The target is a protein annotated as containing a glycosyltransferase subfamily 4-like N-terminal domain, and the sequence used here may be just one domain of it. The binding site is a largely hydrophobic surface, formed by helices and a short loop and edged with charged side chains.

Target sequence: MKILVVYRTEKDFVGKFVKNIAESLKKQGHEVDLVSRNEDLNFETLSSSMEGLKGFILKINEKENYDIIYTQDWSIAMPLLIPSKVLFEKHYCLFHDIEPSSKSKIFQKIVGNMLGNKLLVKTKELKEKFPKAIPSKNGLEVLDLKK

Starting binder, a helical miniprotein of 74 residues: DDEEERLVELVVEALKKLKKEVKAEELTKDEIERRMEEFKKRIKEEVSDEDYSDLFSFVMDFLFRFFIAVLSLQ

Co-folded model of the target and the binder:
């Protein structure tokens, strides 16, 4: 399969984990494009990403025709919540951990509930908060959801 | 605690309804904006000023601006 992985930054533990997801997918024979919002796209604020990230993803998908568009955490999924017809079937999101702040917890709850069964969760704690989500300790179970 | 969860449920249900209406291609940009403002006003009326935290007000204002901007880029 051809997979686009989009995440926030390479500079933290989540970014290292996402790089390992991308490498594991490549080792299984999939084509993977890995794109960081902050480093590759230079959308360093949530506000700038809301205006630009959906447009970027639609444009690159027109060229590459991905089977899966795999966003990491609520902030990357949020611009895609009201998807075009094209993105509706391809978009999946992995939540890595419960957000630490009051603001981000509220956003995570809203975004996670909007995603429903398009959401994968890395921990048991996240599964308890998002019962419709699919457990995915290693982030690779997204391969099982695409028909 | 319970108030926060109730507000999240109200926001999610309103956003799901809006998503369905936009997908049906029934609404203009201006009409989406009006519905989001009416929803914001209803939330403020149903929740007292003391129960409606500055944090949740900020989240609601951000979500309104966010969804209007995203929809205008379609």
């Amino acid at each position: 399969m051809k997979i686009l992985v989009v995440y926030r930054t390479e500079k933290d533990f989540v970014g290292k984990f996402v790089k390992n997801i991308a490498e594991s997918l490549k080792k299984q024979g999939h084509e993977v494009d890995l794109v960081s919002r902050n480093e590759d796209l230079n959308f360093e604020t949530l506000s700038s990403s809301m205006e630009g990230l959906k447009g970027f993803i639609l444009k690159i998908n027109e060229k590459e025709n991905y089977d899966i568009i795999y966003t990491q955490d609520w902030s990357i999924a949020m611009p895609l919540l009201i998807p075009s017809k094209v993105l509706f079937e391809k978009h999946y999101c992995l939540f890595h951990d419960i957000e630490p702040s009051s603001k981000s917890k509220i956003f995570q709850k809203i975004v996670g509930n909007m995603l429903g069964n398009k959401l994968l969760v890395k921990t048991k704690e996240l599964k308890e908060k998002f019962p419709k989500a699919i457990p995915s300790k290693n982030g690779l179970e997204v391969l099982d959801l695409k028909k | 605690d319970d108030e926060e969860e109730r507000l999240v449920e109200l926001v999610v249900e309103a956003l799901k309804k809006l998503k369905k209406e936009v997908k049906a291609e029934e609404l203009t940009k201006d009409e989406i904006e009006r519905r989001m403002e009416e929803f914001k006003k209803r939330i403020k009326e149903e929740v007292s000023d003391e129960d409606y935290s500055d944090l949740f007000s900020f989240v609601m204002d951000f979500l309104f601006r966010f969804f209007i901007a995203v929809l205008s880029l379609q």

The binder meets the site with its first and third helices. All structures here are computed, and the effect of each mutation is inferred from how a prediction rates the interface, with nothing measured. Each variant is built on the current lead, the best design so far, and compared with it. Mutations always refer to the binder.

What happens with F62W? Phe62, in the binder's third helix, rests against the target's Leu46, Met50, Met78 and Phe107. Predicted affinity is essentially unchanged, and the starting design remains the lead. Tryptophan keeps Leu46, Met50 and Phe107 but loses Met78, so the larger ring seems to fit without adding anything useful.

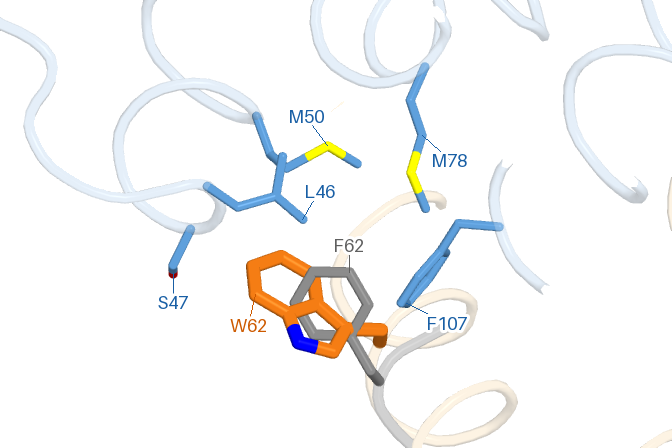
F62W beside Leu46, Met50, Met78 and Phe107, with the old side chain in gray, the new one in orange and target residues in blue. The close-ups each come from a single predicted structure, whose polar contacts are dashed; the text goes by what most predictions agree on, which may be fewer bonds.

How does the binder fare with E5K, K16E, L63F and L73N together? In its first helix, Glu5 forms a salt bridge with the target's Lys109, and Lys16 touches Met114 near the like-charged Lys132. In the third, Leu63 contacts Met78 and Phe107, and Leu73 contacts Glu51. The variant is a poorer predicted binder and is dropped. It has no reliable pose from which to read contacts. Reversing the charge opposite Lys109 may hurt, but no mutation can be singled out.

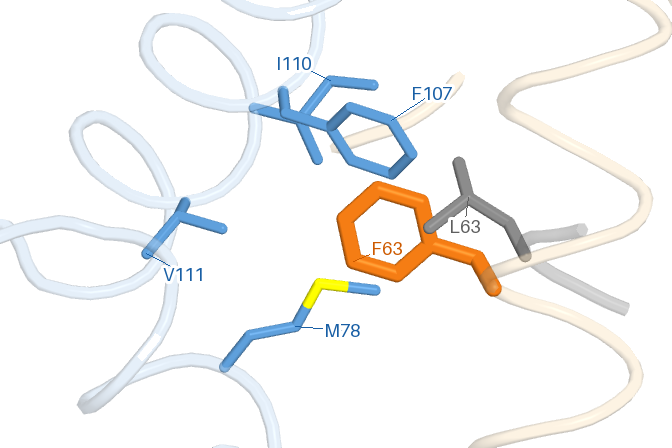
L63F near the target's Met78, Phe107, Ile110 and Val111.

What do K16R and Q74I do? The binder's Lys16 lies on Met114, while its terminal Gln74 hydrogen-bonds to the backbone of the target's Ile82. Predicted affinity holds about level, so neither is kept. Arg16 adds a hydrogen bond to the Asn113 backbone but still sits near the positive Lys132. Ile74 finds no lasting partner, and the salt bridge from Glu5 to Lys109 disappears. Gains and losses may cancel.

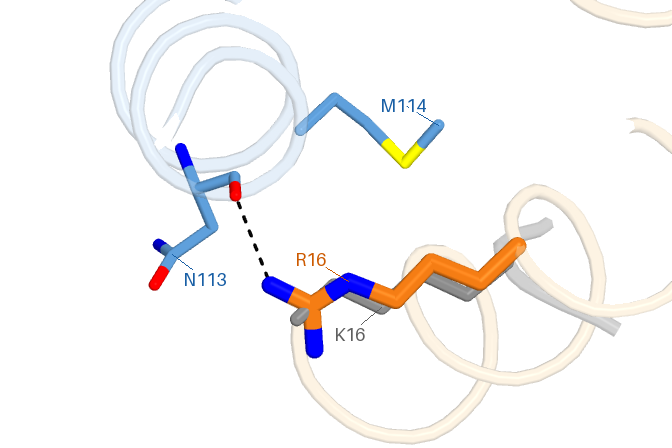
K16R with the target's Asn113 and Met114.

What comes of V59I? Val59, in the third helix, touches the target's Ile106 and Phe107. Predicted affinity rises, and this variant becomes the lead. Isoleucine keeps both neighbors and also reaches Ile110. Its extra carbon probably fills hydrophobic space that valine leaves open, while preserving the branched shape.

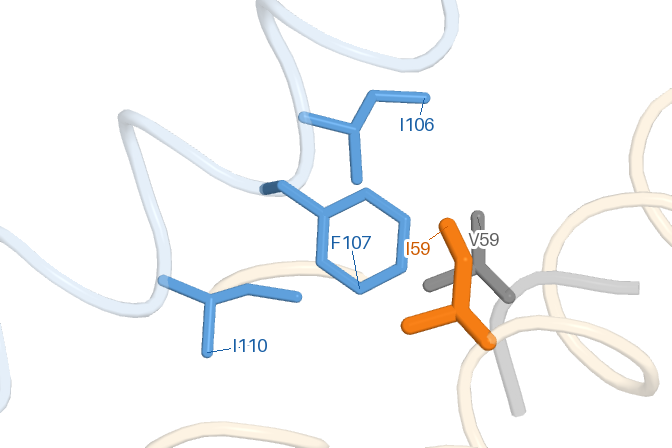
V59I among the target's Ile106, Phe107 and Ile110.

What about V12M, F56H, F62Y and F66Y in one variant? The binder's Val12 contacts Ile110 and Asn113, and Phe56 contacts Ile106. Phe62 lies on Leu46, Met50 and Met78, and Phe66 on Met50 and Pro79. Predicted affinity falls sharply, and the lead stays as it is. The binder can no longer be placed with confidence. Adding several polar groups to a greasy face at once may be costly, though the individual effects are unknown.

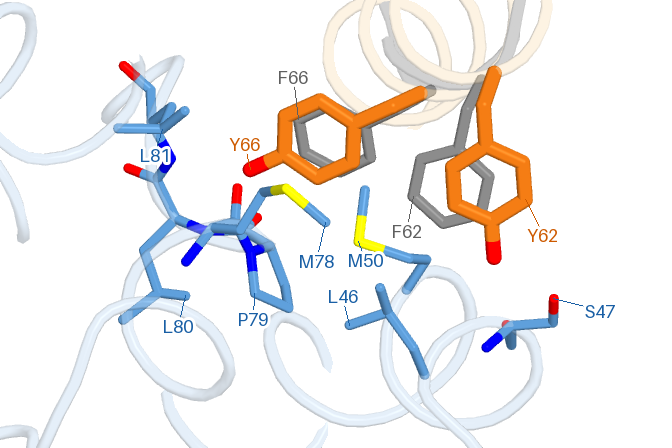
F62Y and F66Y laid onto the earlier design's pose, near the target's Leu46, Met50, Met78 and Pro79.

How does K23W affect the interface? Lys23, in the first helix, makes no consistent contact with the target. The variant is a better predicted binder and takes over as lead. Trp23 lies against the target's Ser84, Lys85 and Phe88 and hydrogen-bonds to the backbone of Ile82, while the binder's Leu15, Lys19 and Val22 also settle onto Ile82. An indole offers both a broad face and a hydrogen-bond donor, which likely lets it anchor this edge of the site.

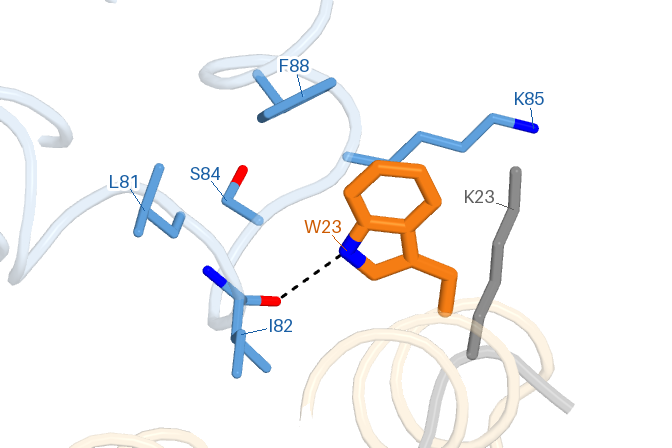
K23W beside the target's Ile82, Ser84, Lys85 and Phe88.

What follows from F58W? In the current lead, Phe58 of the third helix touches the target's Lys103 and Phe107. Predicted affinity rises, and Trp58 is carried forward. Its partners are the same, though farther along the helix Leu71 now meets Ile82 and Leu73 meets Glu51. The wider ring may cover its neighbors more fully or seat the helix better, but the contacts leave this open.

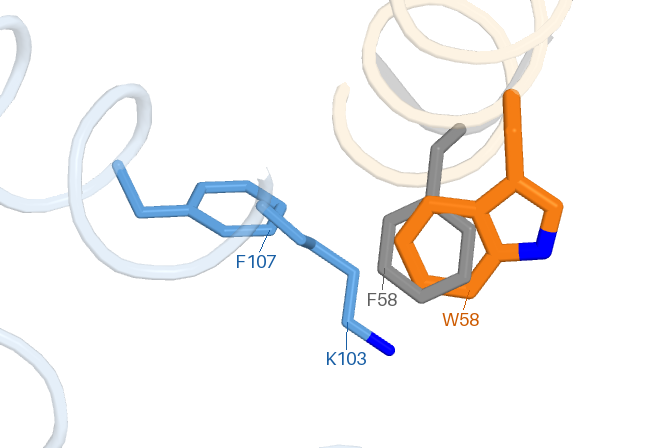
F58W against the target's Lys103 and Phe107.

Does K19R make a difference? Lys19, in the first helix, leans on the target's Ile82. Predicted affinity hardly moves, and the lead keeps lysine. Arginine retains Ile82 and adds a hydrogen bond to the backbone of Met114. Such a bond may gain little because it replaces one that water would otherwise supply.

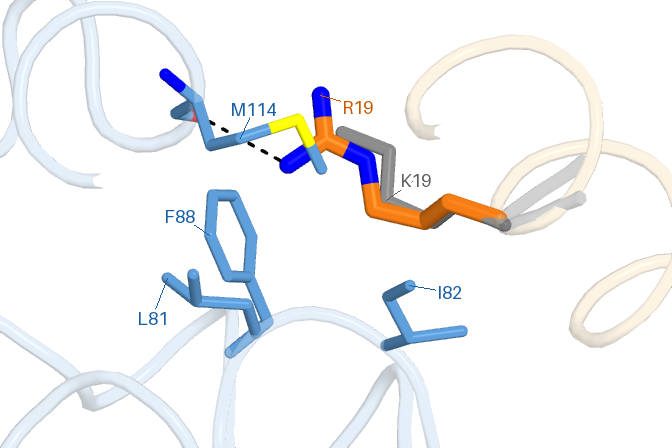
K19R near the target's Leu81, Ile82, Phe88 and Met114.

What is the effect of E4D? The binder's Glu4 touches Ile106 and forms a salt bridge with the target's Lys109. The variant is about as good a predicted binder as the lead and is not adopted. The shorter aspartate only grazes Lys109, which suggests that this peripheral salt bridge contributes little.

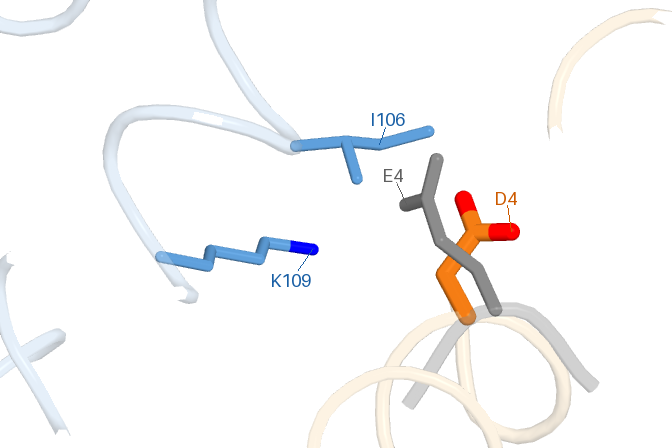
E4D near the target's Ile106 and Lys109.

What does L63F do on its own? The binder's Leu63 now contacts the target's Phe107. Predicted affinity falls, so leucine stays. Phenylalanine reaches Met78 and Ile110 as well as Phe107, so the contacts do not explain the loss. The rigid ring may sit awkwardly in this particular pose, despite touching more of the target.

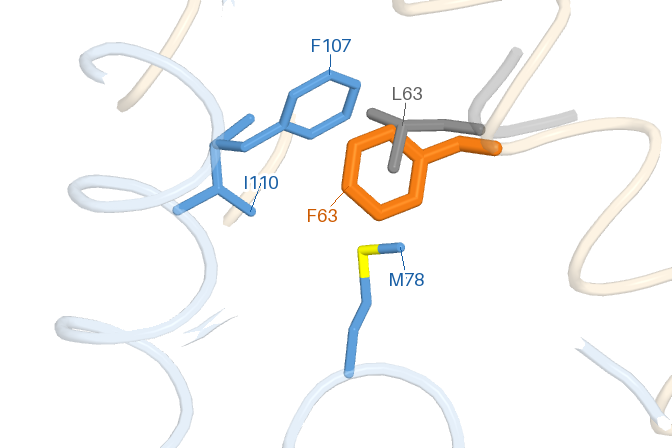
L63F among the target's Met78, Phe107 and Ile110.

How do V8T and F66Y fare as a pair? The binder's Val8 rests on Lys109, and its Phe66 on Leu46, Met50, Met78 and Pro79. This is a poorer predicted binder, and both mutations are discarded. Thr8 still touches Lys109, but Tyr66 loses Leu46 and Pro79, and Glu4 loses its salt bridge. The hydroxyl on the bulky ring may lack room, although the threonine could also be responsible.

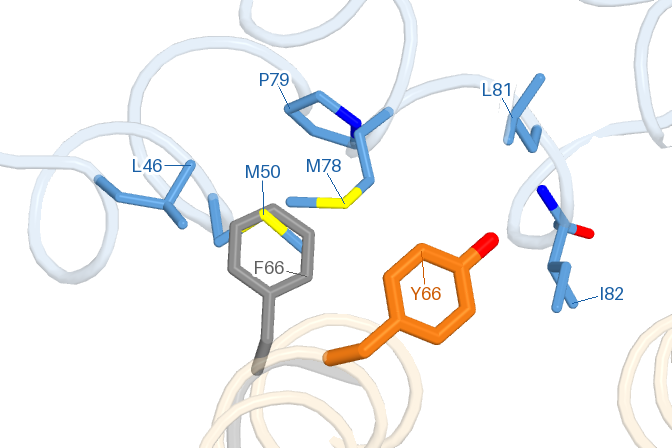
F66Y near the target's Leu46, Met50, Met78 and Pro79.

What happens when E4Q, L15A, F62Y and L63I are combined? The binder's Glu4 contacts Ile106 and Lys109, and Leu15 contacts Ile82 and Met114. Phe62 sits among Leu46, Met50, Met78 and Phe107, and Leu63 against Phe107. Predicted affinity falls steeply, and none is retained. Gln4 gives up the salt bridge, Ala15 no longer reaches Ile82, Tyr62 loses both methionines and Ile63 comes away from the target. Thinner hydrophobic packing across both helices is the likely cause.

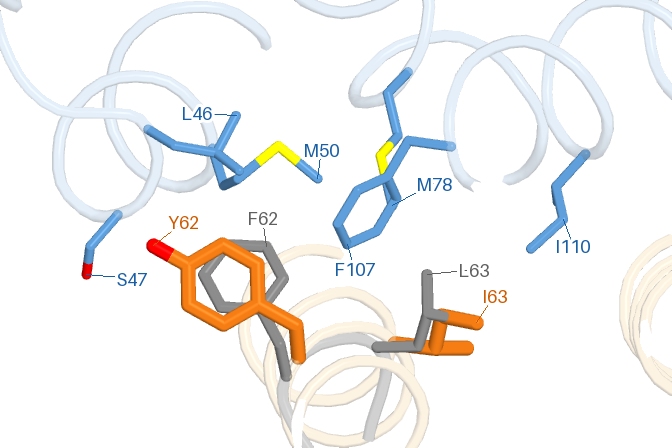
F62Y and L63I near the target's Leu46, Met50, Met78 and Phe107.

Where do D2E, K16L, K19R and F66Q take the design? The binder's Asp2 has no stable partner, Lys16 touches Met114 and Lys19 touches Ile82. Phe66 covers Leu46, Met50, Met78 and Pro79. The result is a better predicted binder, and the whole set enters the lead.

The binder shifts on the target. Glu2 remains free, Leu16 keeps Met114 and Arg19 adds Phe88. Gln66 hydrogen-bonds to the Met78 backbone and touches Ile82, while the binder's Asp61 gains a salt bridge with Lys103. Leucine plausibly suits Met114, and glutamine may permit the new seating. K19R was neutral alone in the earlier pose, and the credit here cannot be divided.

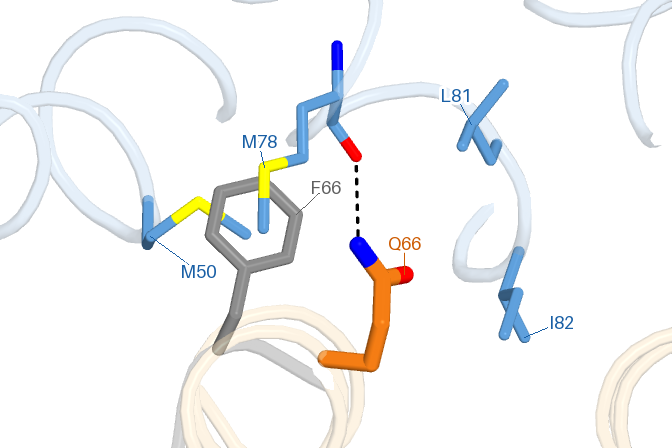
F66Q near the target's Met78, Leu81 and Ile82, with the old binder laid onto the new pose.

What about R19K, F62M, L73M and Q74Y? The binder's Arg19 contacts Ile82 and Phe88, and Phe62 now nestles among Met78, Phe107, Ile110 and Val111. Leu73 and Gln74 only brush Lys54 and Leu58, respectively. The variant is a far poorer predicted binder and is set aside. Lys19 just skims Leu81 and Phe88, and Met62 moves toward Leu46 and Met50, keeping only Met78 of its former partners. Met73 meets Leu58, and Tyr74 has no regular contact. Losing the phenyl ring may matter most, but that is not tested separately.

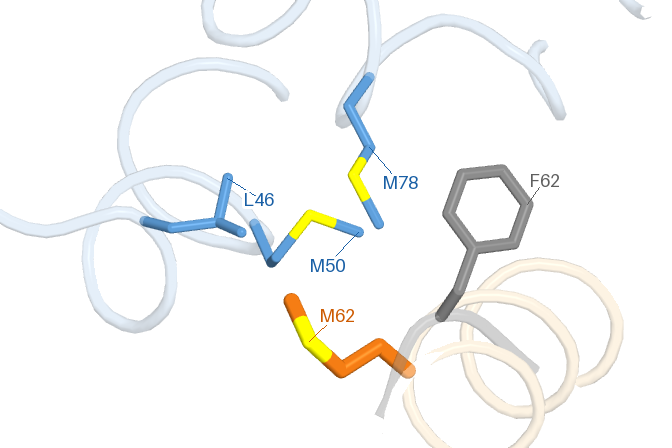
F62M near the target's Leu46, Met50 and Met78, with the old binder laid onto the new pose.

What does F62W do in the current lead? Phe62 starts out against the target's Met78, Phe107, Ile110 and Val111. Predicted affinity falls a long way, and phenylalanine stays. Trp62 keeps only Met78 and Phe107, and the binder moves, breaking the Asp61 salt bridge with Lys103 and pulling Trp58 off Ser102 and Ile106. The same mutation was neutral in the starting design, so this pose seems to leave less room for a large ring.

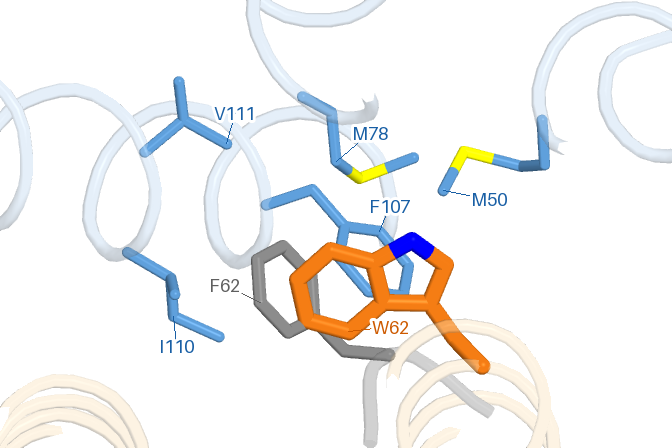
F62W near the target's Met78, Phe107, Ile110 and Val111.

How do L63F and A69D work out together? The binder's Leu63 has no persistent contact in this lead, and the backbone of Ala69 hydrogen-bonds to the target's Lys54. Predicted affinity rises, and both are carried forward. The pose changes again, placing Phe63 against Met78, Leu81, Ile82 and Met114. Asp69 forms a salt bridge with Lys54, though it lies near the like-charged Glu51. L63F alone lowered predicted affinity in an earlier lead, so the ring may now have a better niche, or the aspartate may supply the gain.

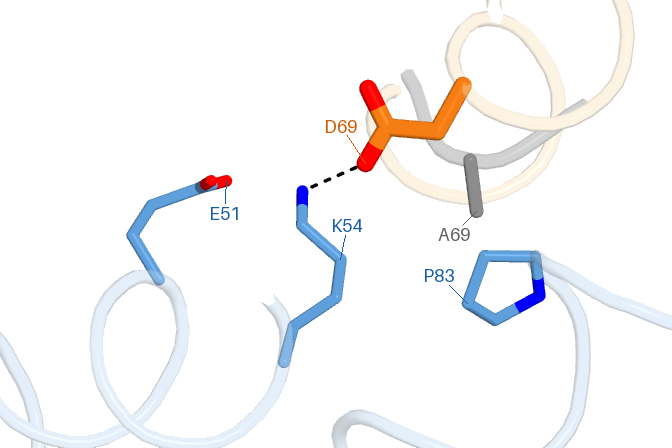
A69D near the target's Glu51, Lys54 and Pro83, with the old binder laid onto the new pose.

What results from E4D, Y52L, D69Y and L71I? The binder's Glu4 contacts Ile106 and pairs with Lys109, and Tyr52 also touches Ile106. Asp69 sits by Lys54 and Glu51, while Leu71 has no fixed partner. This variant is a better predicted binder and becomes the lead. Asp4 and Ile71 make no lasting contact, and Leu52 only grazes Ile106. Tyr69 spreads over Lys54, Leu58 and Pro83, and Gln66 now hydrogen-bonds to Glu51 and Lys54. Trading a charge near Glu51 for an aromatic surface is a plausible reason, though no variant isolates it.

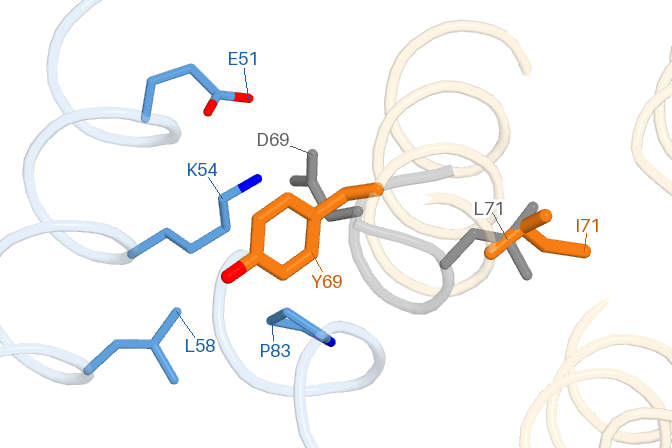
D69Y and L71I near the target's Glu51, Lys54, Leu58 and Pro83.

This last lead is the best design overall, a far better predicted binder than the start, with a confidently modelled interface.

Its sequence is: DEEDERLVELVVEALLKLRKEVWAEELTKDEIERRMEEFKKRIKEEVSDEDLSDLFSWIMDFFFRQFIYVISLQ

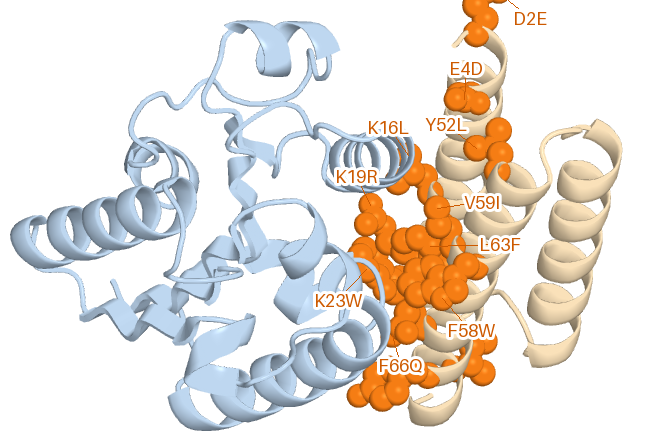
The whole final complex, with the target in pale blue, the binder in pale orange and the side chains that differ from the start as orange spheres.

For this target, the predictions favor a broad hydrophobic face built from two helices. The clearest gains come from single mutations: isoleucine at binder position 59 against the target's Phe107 and Ile110, tryptophan at 58 beside Phe107, and tryptophan at 23 to cover Phe88 and bond to the Ile82 backbone. Phenylalanine at 62, by Met78, is never bettered. Aliphatic side chains at 8, 11, 12, 15 and 16 line the target's helix from Lys109 to Met114.

Other favored residues arrive only in combinations, so their individual value is less certain. These are Phe63 against Met78, Leu81, Ile82 and Met114, Arg19 bonding to the target's backbone, Gln66 bonding to Glu51 and Lys54, and Tyr69 over Leu58 and Pro83. The salt bridge from position 4 appears dispensable.

The predictions argue against replacing Phe62, and against combinations that put tyrosine at 66 or strip packing from both helices. Bulky rings at 62 and 63 need rechecking whenever the pose moves, because the same mutation can fare differently in a different lead.